A lone phenylalanine sits among the glutamates and small hydrophobic residues of the helical site on our target, a bacterial ribbon-helix-helix protein with a CopG domain. The binder is a nanobody of 115 residues. Every structure here is computed and every outcome is inferred from those structures, with nothing measured.

Target sequence: MSTLSVPLTRNLEDIVNSFVKKGYASNKAEVMRKALVFLAEEEAVQEVLRAEKELLEGKILRGDIRKIMSKMP

Starting nanobody: EVQLVESGGGLVQTGDSLRLSCAASGSDISDYMNAWFRQAPGKQRELVARVRVEGITDYADFAKVRFTISRDTAKQTVYLQMSSLRPEDTAVYYCAVARLLSFYWGQGTQVTVSS

Computed backbone of the complex, before any changes:
């Protein structure tokens, strides 16, 4: 388990506080953890879609396409 | 090791409904983002719908009205309810789960919609 200190702009702080107030998360740290999970989920899908587009457009990246396709049916 | 087995595909007619199931073993699906993708012949695989770890659902534009993703954690099964099917929905449908940056995939189930 590790801790990361992240300075927040006023706008970001207001967003974090709003999520706690609305009950989305029990505390500010949980907002940040949920946000990181959300980002990772989005990036995972985008990586799949990006690899498919490159393959269909005839582009071949050395090594990367085999790795991506071997993890998909 | 997470294993996923899709079922429920088949040949149907335009306007029909179909429910796809994805049975999971080897882990608790509530710890993963659960997703359905599809791939039509000669086309790029595309996201159909997903349930994020938090329970929030997202749909592709073509699916927003006609498809519903759901899950039953007691049965460890993810569903895709499809209605008002069209020939354009013809594709292999894949169940997937993701955690961290890793996907685990099912083998796919064929859905064919005849006009």

Numbering runs sequentially along each chain, without an antibody numbering scheme. Every edit is to the binder, and each mutant is built on and compared with the best design so far.

## Mutant 1: L100G

L100G raises predicted affinity. In CDR3, the leucine has no consistent contact with the target, while the glycine grazes target A40 and A44. Elsewhere, binder R52 loses its hydrogen bond to the backbone of target F38. The gain may come from shedding unused bulk beside the helix, or from glycine's backbone freedom. G100 is carried forward.

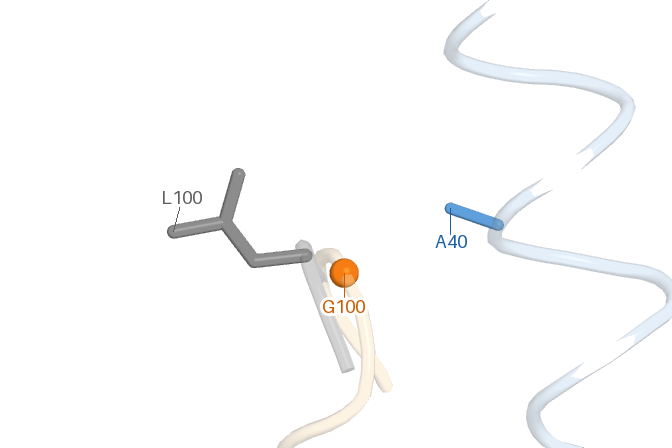
L100G near target A40, with the old side chain in gray, the new one in orange and target residues in blue. Here and below, any dashes link polar atoms that lie close in one sampled model; the text follows the consensus of the predictions, so the two can differ.

## Mutant 2: R52H

Scoring of R52H places its predicted binding below the best design so far. This CDR2 arginine lies against target F38 and E41 and forms salt bridges with E41 and E42. Histidine keeps the packing and hydrogen-bonds to E41, but both salt bridges go. Shorter and mostly neutral, it is probably a poor match for a pair of carboxylates. New contacts from binder V53 and E54 do not compensate, and R52 stays.

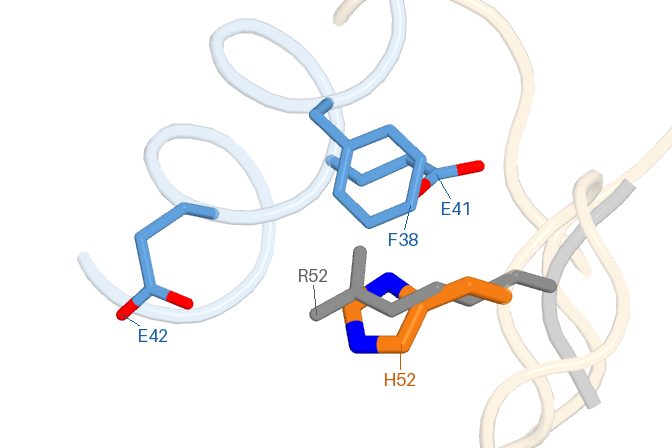
R52H with target F38, E41 and E42.

## Mutant 3: V53R/E54Y

The V53R/E54Y mutant shows improved binding in the model. CDR2 position 53 keeps its backbone hydrogen bond to target E41, and the arginine adds packing against target V37. Where glutamate only brushed target K34, tyrosine rests on both K34 and V37. Binder R52 also regains its bond to the target F38 backbone, and binder R50 meets target V45.

Fuller coverage of the helix and a charge better suited to an acidic site could both help. Neither edit is isolated, and both are kept.

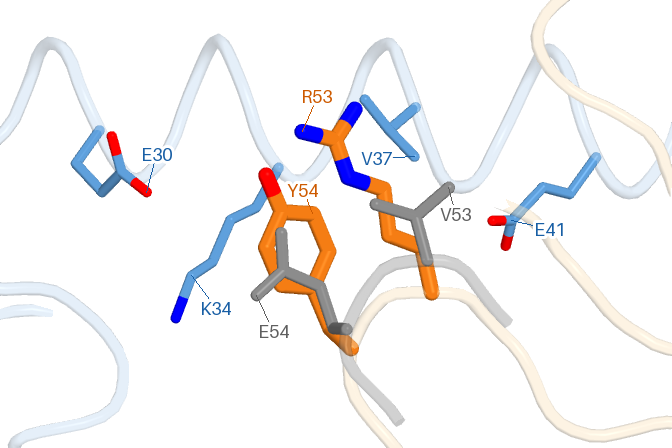
V53R/E54Y with target E30, K34, V37 and E41.

## Mutant 4: M33P/G100E

M33P/G100E is probably a much worse binder. No reliable complex is predicted, so only the old contacts can guide us: M33 in CDR1 lies on target E41, and G100 sits close to target A40 and A44. Proline could distort CDR1, and glutamate could bring unwelcome bulk and negative charge to an acidic helix. Both are dropped.

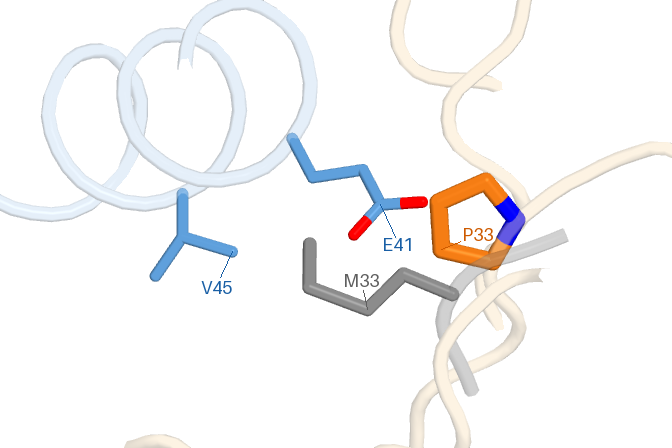
The M33P edit with target E41 and V45.

## Mutant 5: R52K/L101M

R52K/L101M sharply lowers predicted affinity, and the model cannot place the binder with any confidence. Lysine keeps the positive charge but lacks the flat, branched guanidinium group that probably helps arginine engage target F38, E41 and E42 together. The CDR3 leucine that covers target A40 changes too, so the loss cannot be assigned to lysine alone. Neither edit is kept.

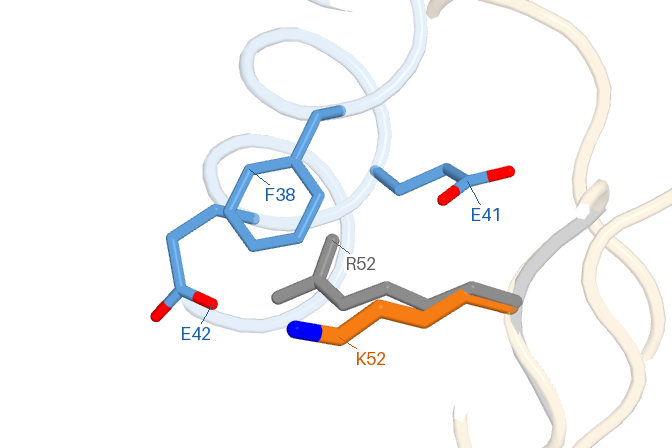
R52K laid onto the earlier design's pose, with target F38, E41 and E42.

## Mutant 6: R50T/F103V

R50T/F103V falls below the best design so far in predicted binding. In CDR2, threonine gives up the arginine's salt bridge to target E42 and its contact with V45. In CDR3, phenylalanine covers target A44, V45 and V48, whereas valine only skims A44 and V48. Binder L101 also leaves target A40, and binder Q39 loses a hydrogen bond to target E52. Both new side chains look too short for their jobs, and we discard the pair.

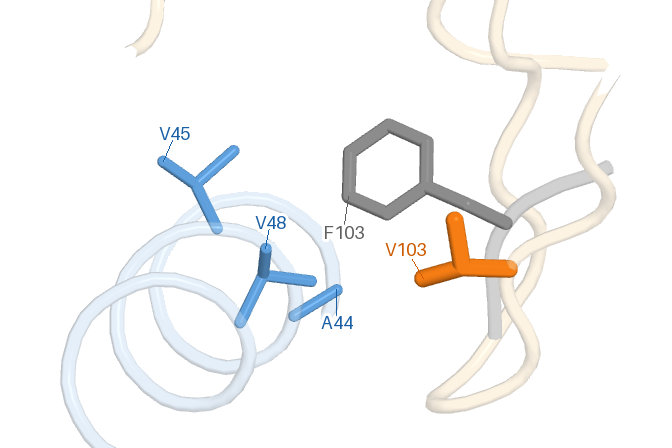
The F103V edit with target A44, V45 and V48.

## Mutant 7: Y54E/G100A

The Y54E/G100A mutant shows reduced binding in the prediction. Restoring glutamate trades the ring's packing on target K34 and V37 for a glancing contact with K34. Alanine at 100 grazes target A40 and A44 much as glycine does. The lost ring is the more visible explanation, although a cost from the added methyl cannot be excluded. Y54 and G100 remain.

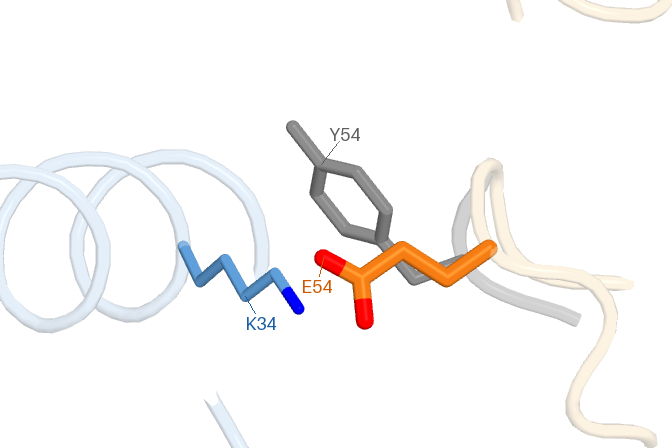
Y54E with target K34, the old binder laid onto the new pose.

## Mutant 8: R53L/Y54F/G100A/L101Y

R53L/Y54F/G100A/L101Y is probably a worse binder. L53 and F54 preserve their predecessors' contacts with target K34, V37 and E41. In CDR3, A100 has no lasting contact, and Y101 lies on target E43 and A44 instead of A40. Framework contacts shift too, with binder R45 coming off target E52. The shifted CDR3 or the loss of positive charge at 53 could be responsible, but four simultaneous edits leave this open. None is kept.

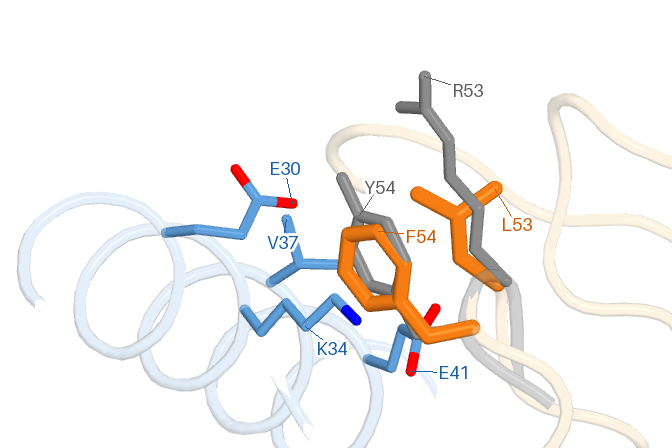
The Y54F and R53L edits with target E30, K34, V37 and E41, the old binder laid onto the new pose.

## Mutant 9: S102H

S102H leaves predicted affinity about the same. The CDR3 serine has only a marginal contact with target A44, and the histidine finds no regular partner. Binder R50 loses its packing on target V45, at no evident cost. The best design so far keeps its serine.

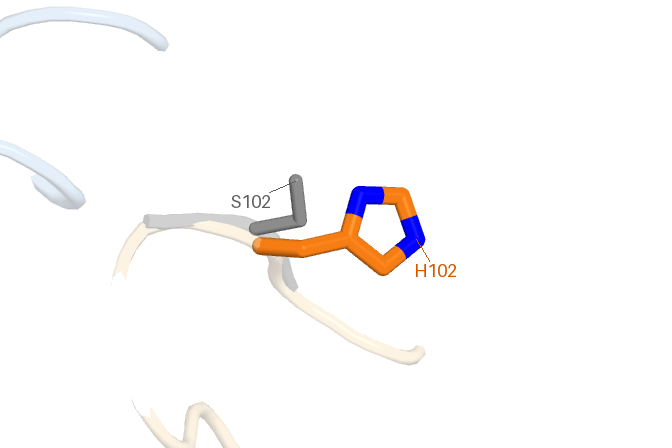
S102H, with no target residue close enough to be drawn.

## Mutant 10: S102H/F103L

Scoring of S102H/F103L places its predicted binding above the best design so far. Leucine covers target A44, V45 and V48 just as phenylalanine does, and H102 now hydrogen-bonds to target E47. Framework residue F37 moves from target V48 to V45, while binder Q39 and R50 lose contacts with target E52 and V45, respectively.

Since S102H alone is neutral, the gain needs F103L, either by itself or in partnership. The smaller leucine may let CDR3 settle where histidine can reach the glutamate. Both edits go forward.

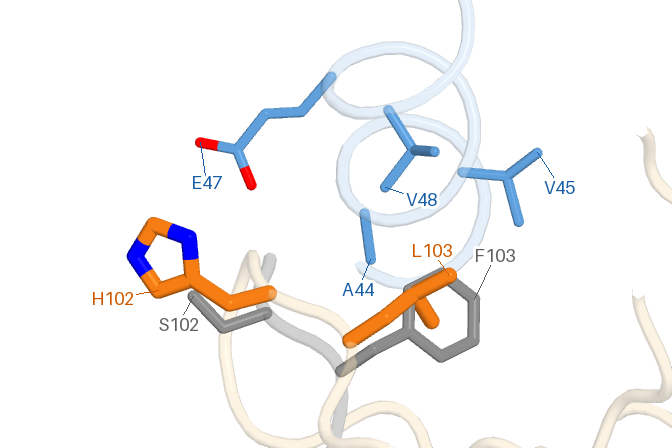
S102H/F103L with target A44, V45, E47 and V48, the old binder laid onto the new pose.

## Mutant 11: D28T/M33L

The D28T/M33L mutant shows essentially unchanged binding in the model. CDR1 position 28 stays clear of the target with either side chain. L33 keeps methionine's contact with target E41 and adds V45, but binder F37 lets go of that same valine. This looks like an even exchange, and the pair is not adopted here.

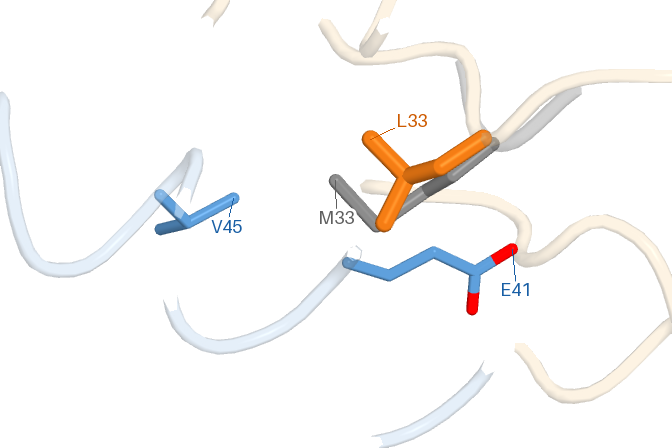
The M33L edit with target E41 and V45.

## Mutant 12: R52S/Y54I/H102N/L103F

R52S/Y54I/H102N/L103F is probably a far worse binder. Serine retains just a hydrogen bond to target E41, giving up the arginine's salt bridges and its hold on F38. N102 loses the bond to target E47, and binder L101 leaves target A40. I54 and F103 touch the same residues as their predecessors. The lost polar network is the likeliest cause, and a new salt bridge from binder R45 to target E52 does not make up for it. All four edits are dropped.

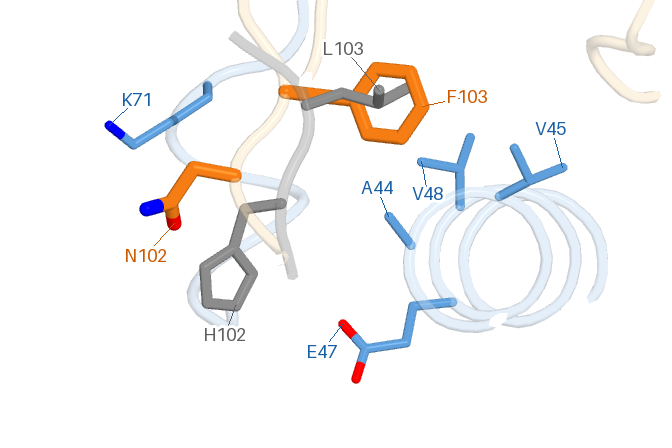
The L103F and H102N edits with target A44, V45, E47, V48 and K71.

## Mutant 13: A98I

A98I lowers predicted affinity. The CDR3 alanine just reaches target A44, while isoleucine presses against both E41 and A44. However, binder H102 loses its bond to target E47, and binder L103 comes off target V45. The larger side chain seems to wedge the loop away from more useful contacts, so A98 stays.

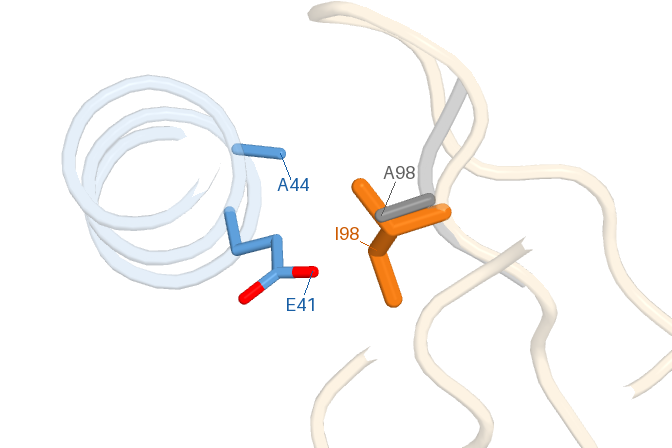
A98I with target E41 and A44.

## Mutant 14: R50Y/L103I

R50Y/L103I lands far below the best design so far in predicted binding. Tyrosine loses the salt bridge to target E42 and finds nothing in its place. Isoleucine holds target A44 and V48 but misses V45, and the bond from binder H102 to target E47 disappears. As in mutant 6, removing R50 coincides with a β-branched residue at 103, so their effects cannot be separated. We keep R50 and L103.

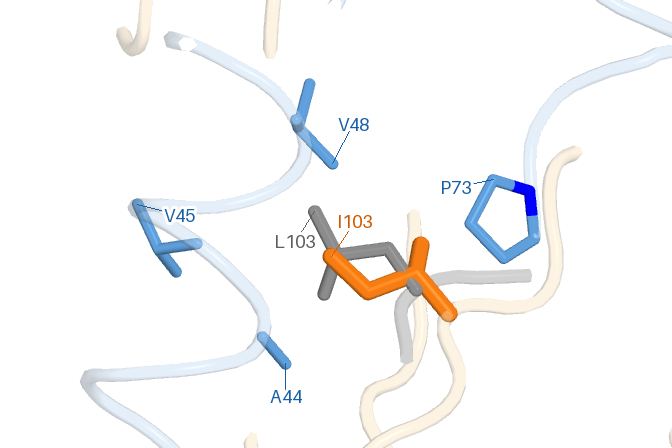
The L103I edit with target A44, V45, V48 and P73, the old binder laid onto the new pose.

## Mutant 15: R52L/L101V

The R52L/L101V mutant shows greatly reduced predicted binding, with no dependable docking arrangement. Leucine at 52 cannot form salt bridges with target E41 and E42, and valine at 101 has less reach toward target A40. The first fits the other results at position 52, though either edit may contribute. Both are discarded.

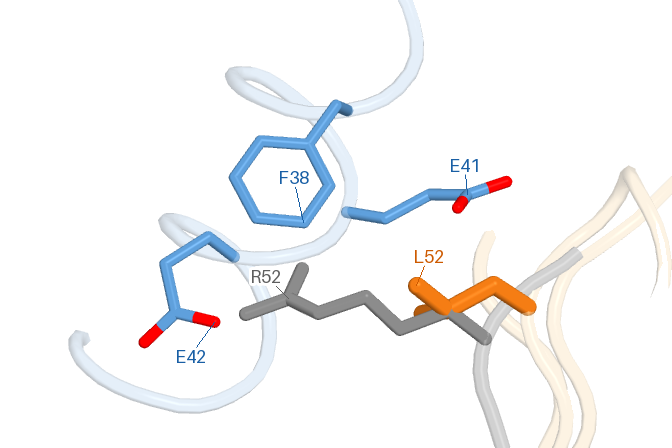
The R52L edit with target F38, E41 and E42.

## Mutant 16: D28T/Y32H/M33L/I56D

D28T/Y32H/M33L/I56D is probably a better binder. L33 again spans target E41 and V45, and binder F37 shifts from target V45 to V48. H32 in CDR1 lightly touches target E41, where tyrosine had no stable contact. Positions 28 and 56, the latter in CDR2, remain off the target.

D28T/M33L alone is neutral, which points to Y32H, I56D or an interplay among the edits. The small contact changes do not really explain the gain. All four are carried forward.

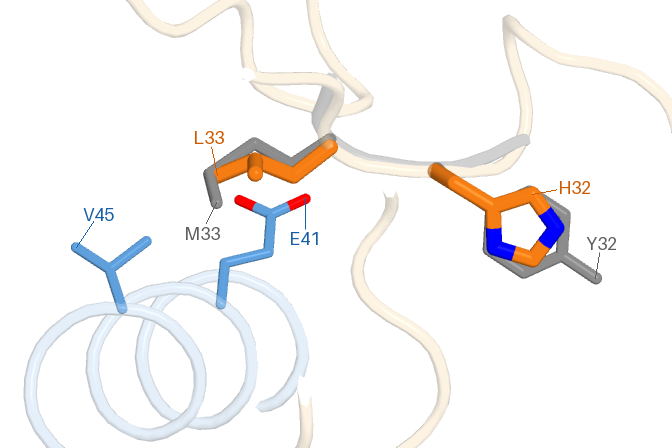
The M33L and Y32H edits with target E41 and V45.

## Mutant 17: L33H/R52M/L101I/L103Y

L33H/R52M/L101I/L103Y greatly lowers predicted affinity, and no trustworthy complex emerges. Methionine removes the charge that pairs with target E41 and E42. Histidine and tyrosine put polar groups where leucines cover target V45 and its neighbors, and isoleucine reshapes the side chain over target A40. Any of these could hurt, and none is kept.

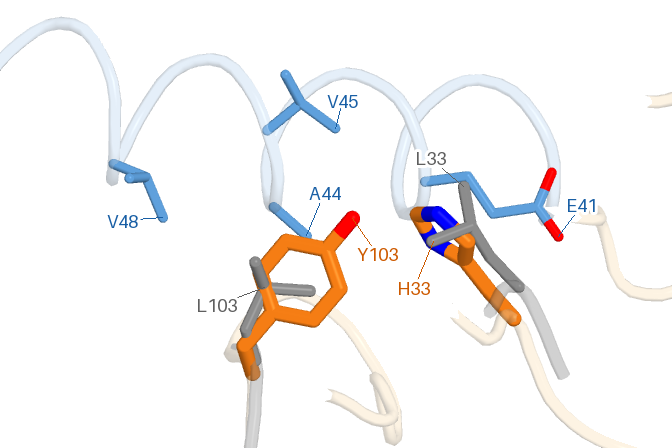
The L103Y and L33H edits with target E41, A44, V45 and V48.

## What this target wants

The best design overall is mutant 16, carrying D28T/Y32H/M33L/V53R/E54Y/I56D/L100G/S102H/F103L. It is predicted to bind far better than the starting nanobody, with moderate confidence in the modelled interface.

Final nanobody: EVQLVESGGGLVQTGDSLRLSCAASGSTISDHLNAWFRQAPGKQRELVARVRRYGDTDYADFAKVRFTISRDTAKQTVYLQMSSLRPEDTAVYYCAVARGLHLYWGQGTQVTVSS

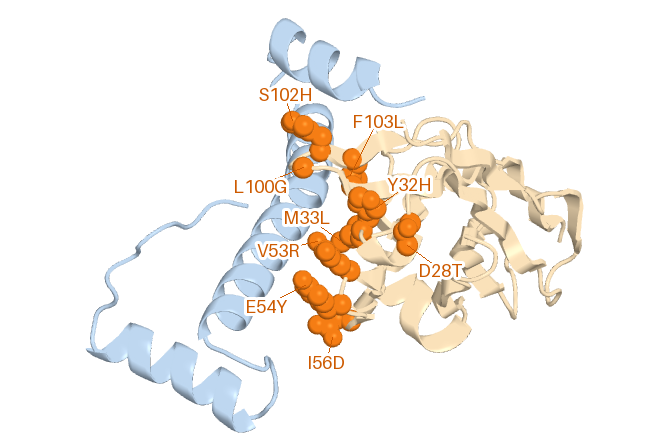
The final complex, with the target in pale blue, the binder in pale orange and the side chains that differ from the start as orange spheres.

The predictions favor arginines facing the target's acidic center. Binder R52 engages target F38, E41 and E42, and every mutant replacing it fares worse, although only histidine is tested alone. Binder R50 adds another salt bridge to target E42. Next to them, the favored pair is R53 and Y54, which together cover target K34 and V37.

Over the hydrophobic strip of target A40, A44, V45 and V48, the models favor leucines at binder 101 and 103, with H102 reaching target E47. Leucine or methionine serves at binder 33. The framework completes the interface, with F37 and W105 on target V48, and Q44 and R45 on target E52, though none of these is varied. H32 and D56 belong to the favored design, but their roles remain unclear.

Where CDR3 approaches the helix, the predictions favor small side chains: alanine at 98 and glycine at 100. They argue against adding bulk there, against giving up R50 or R52 and, more tentatively, against glutamate at 54 or β-branched residues at 103.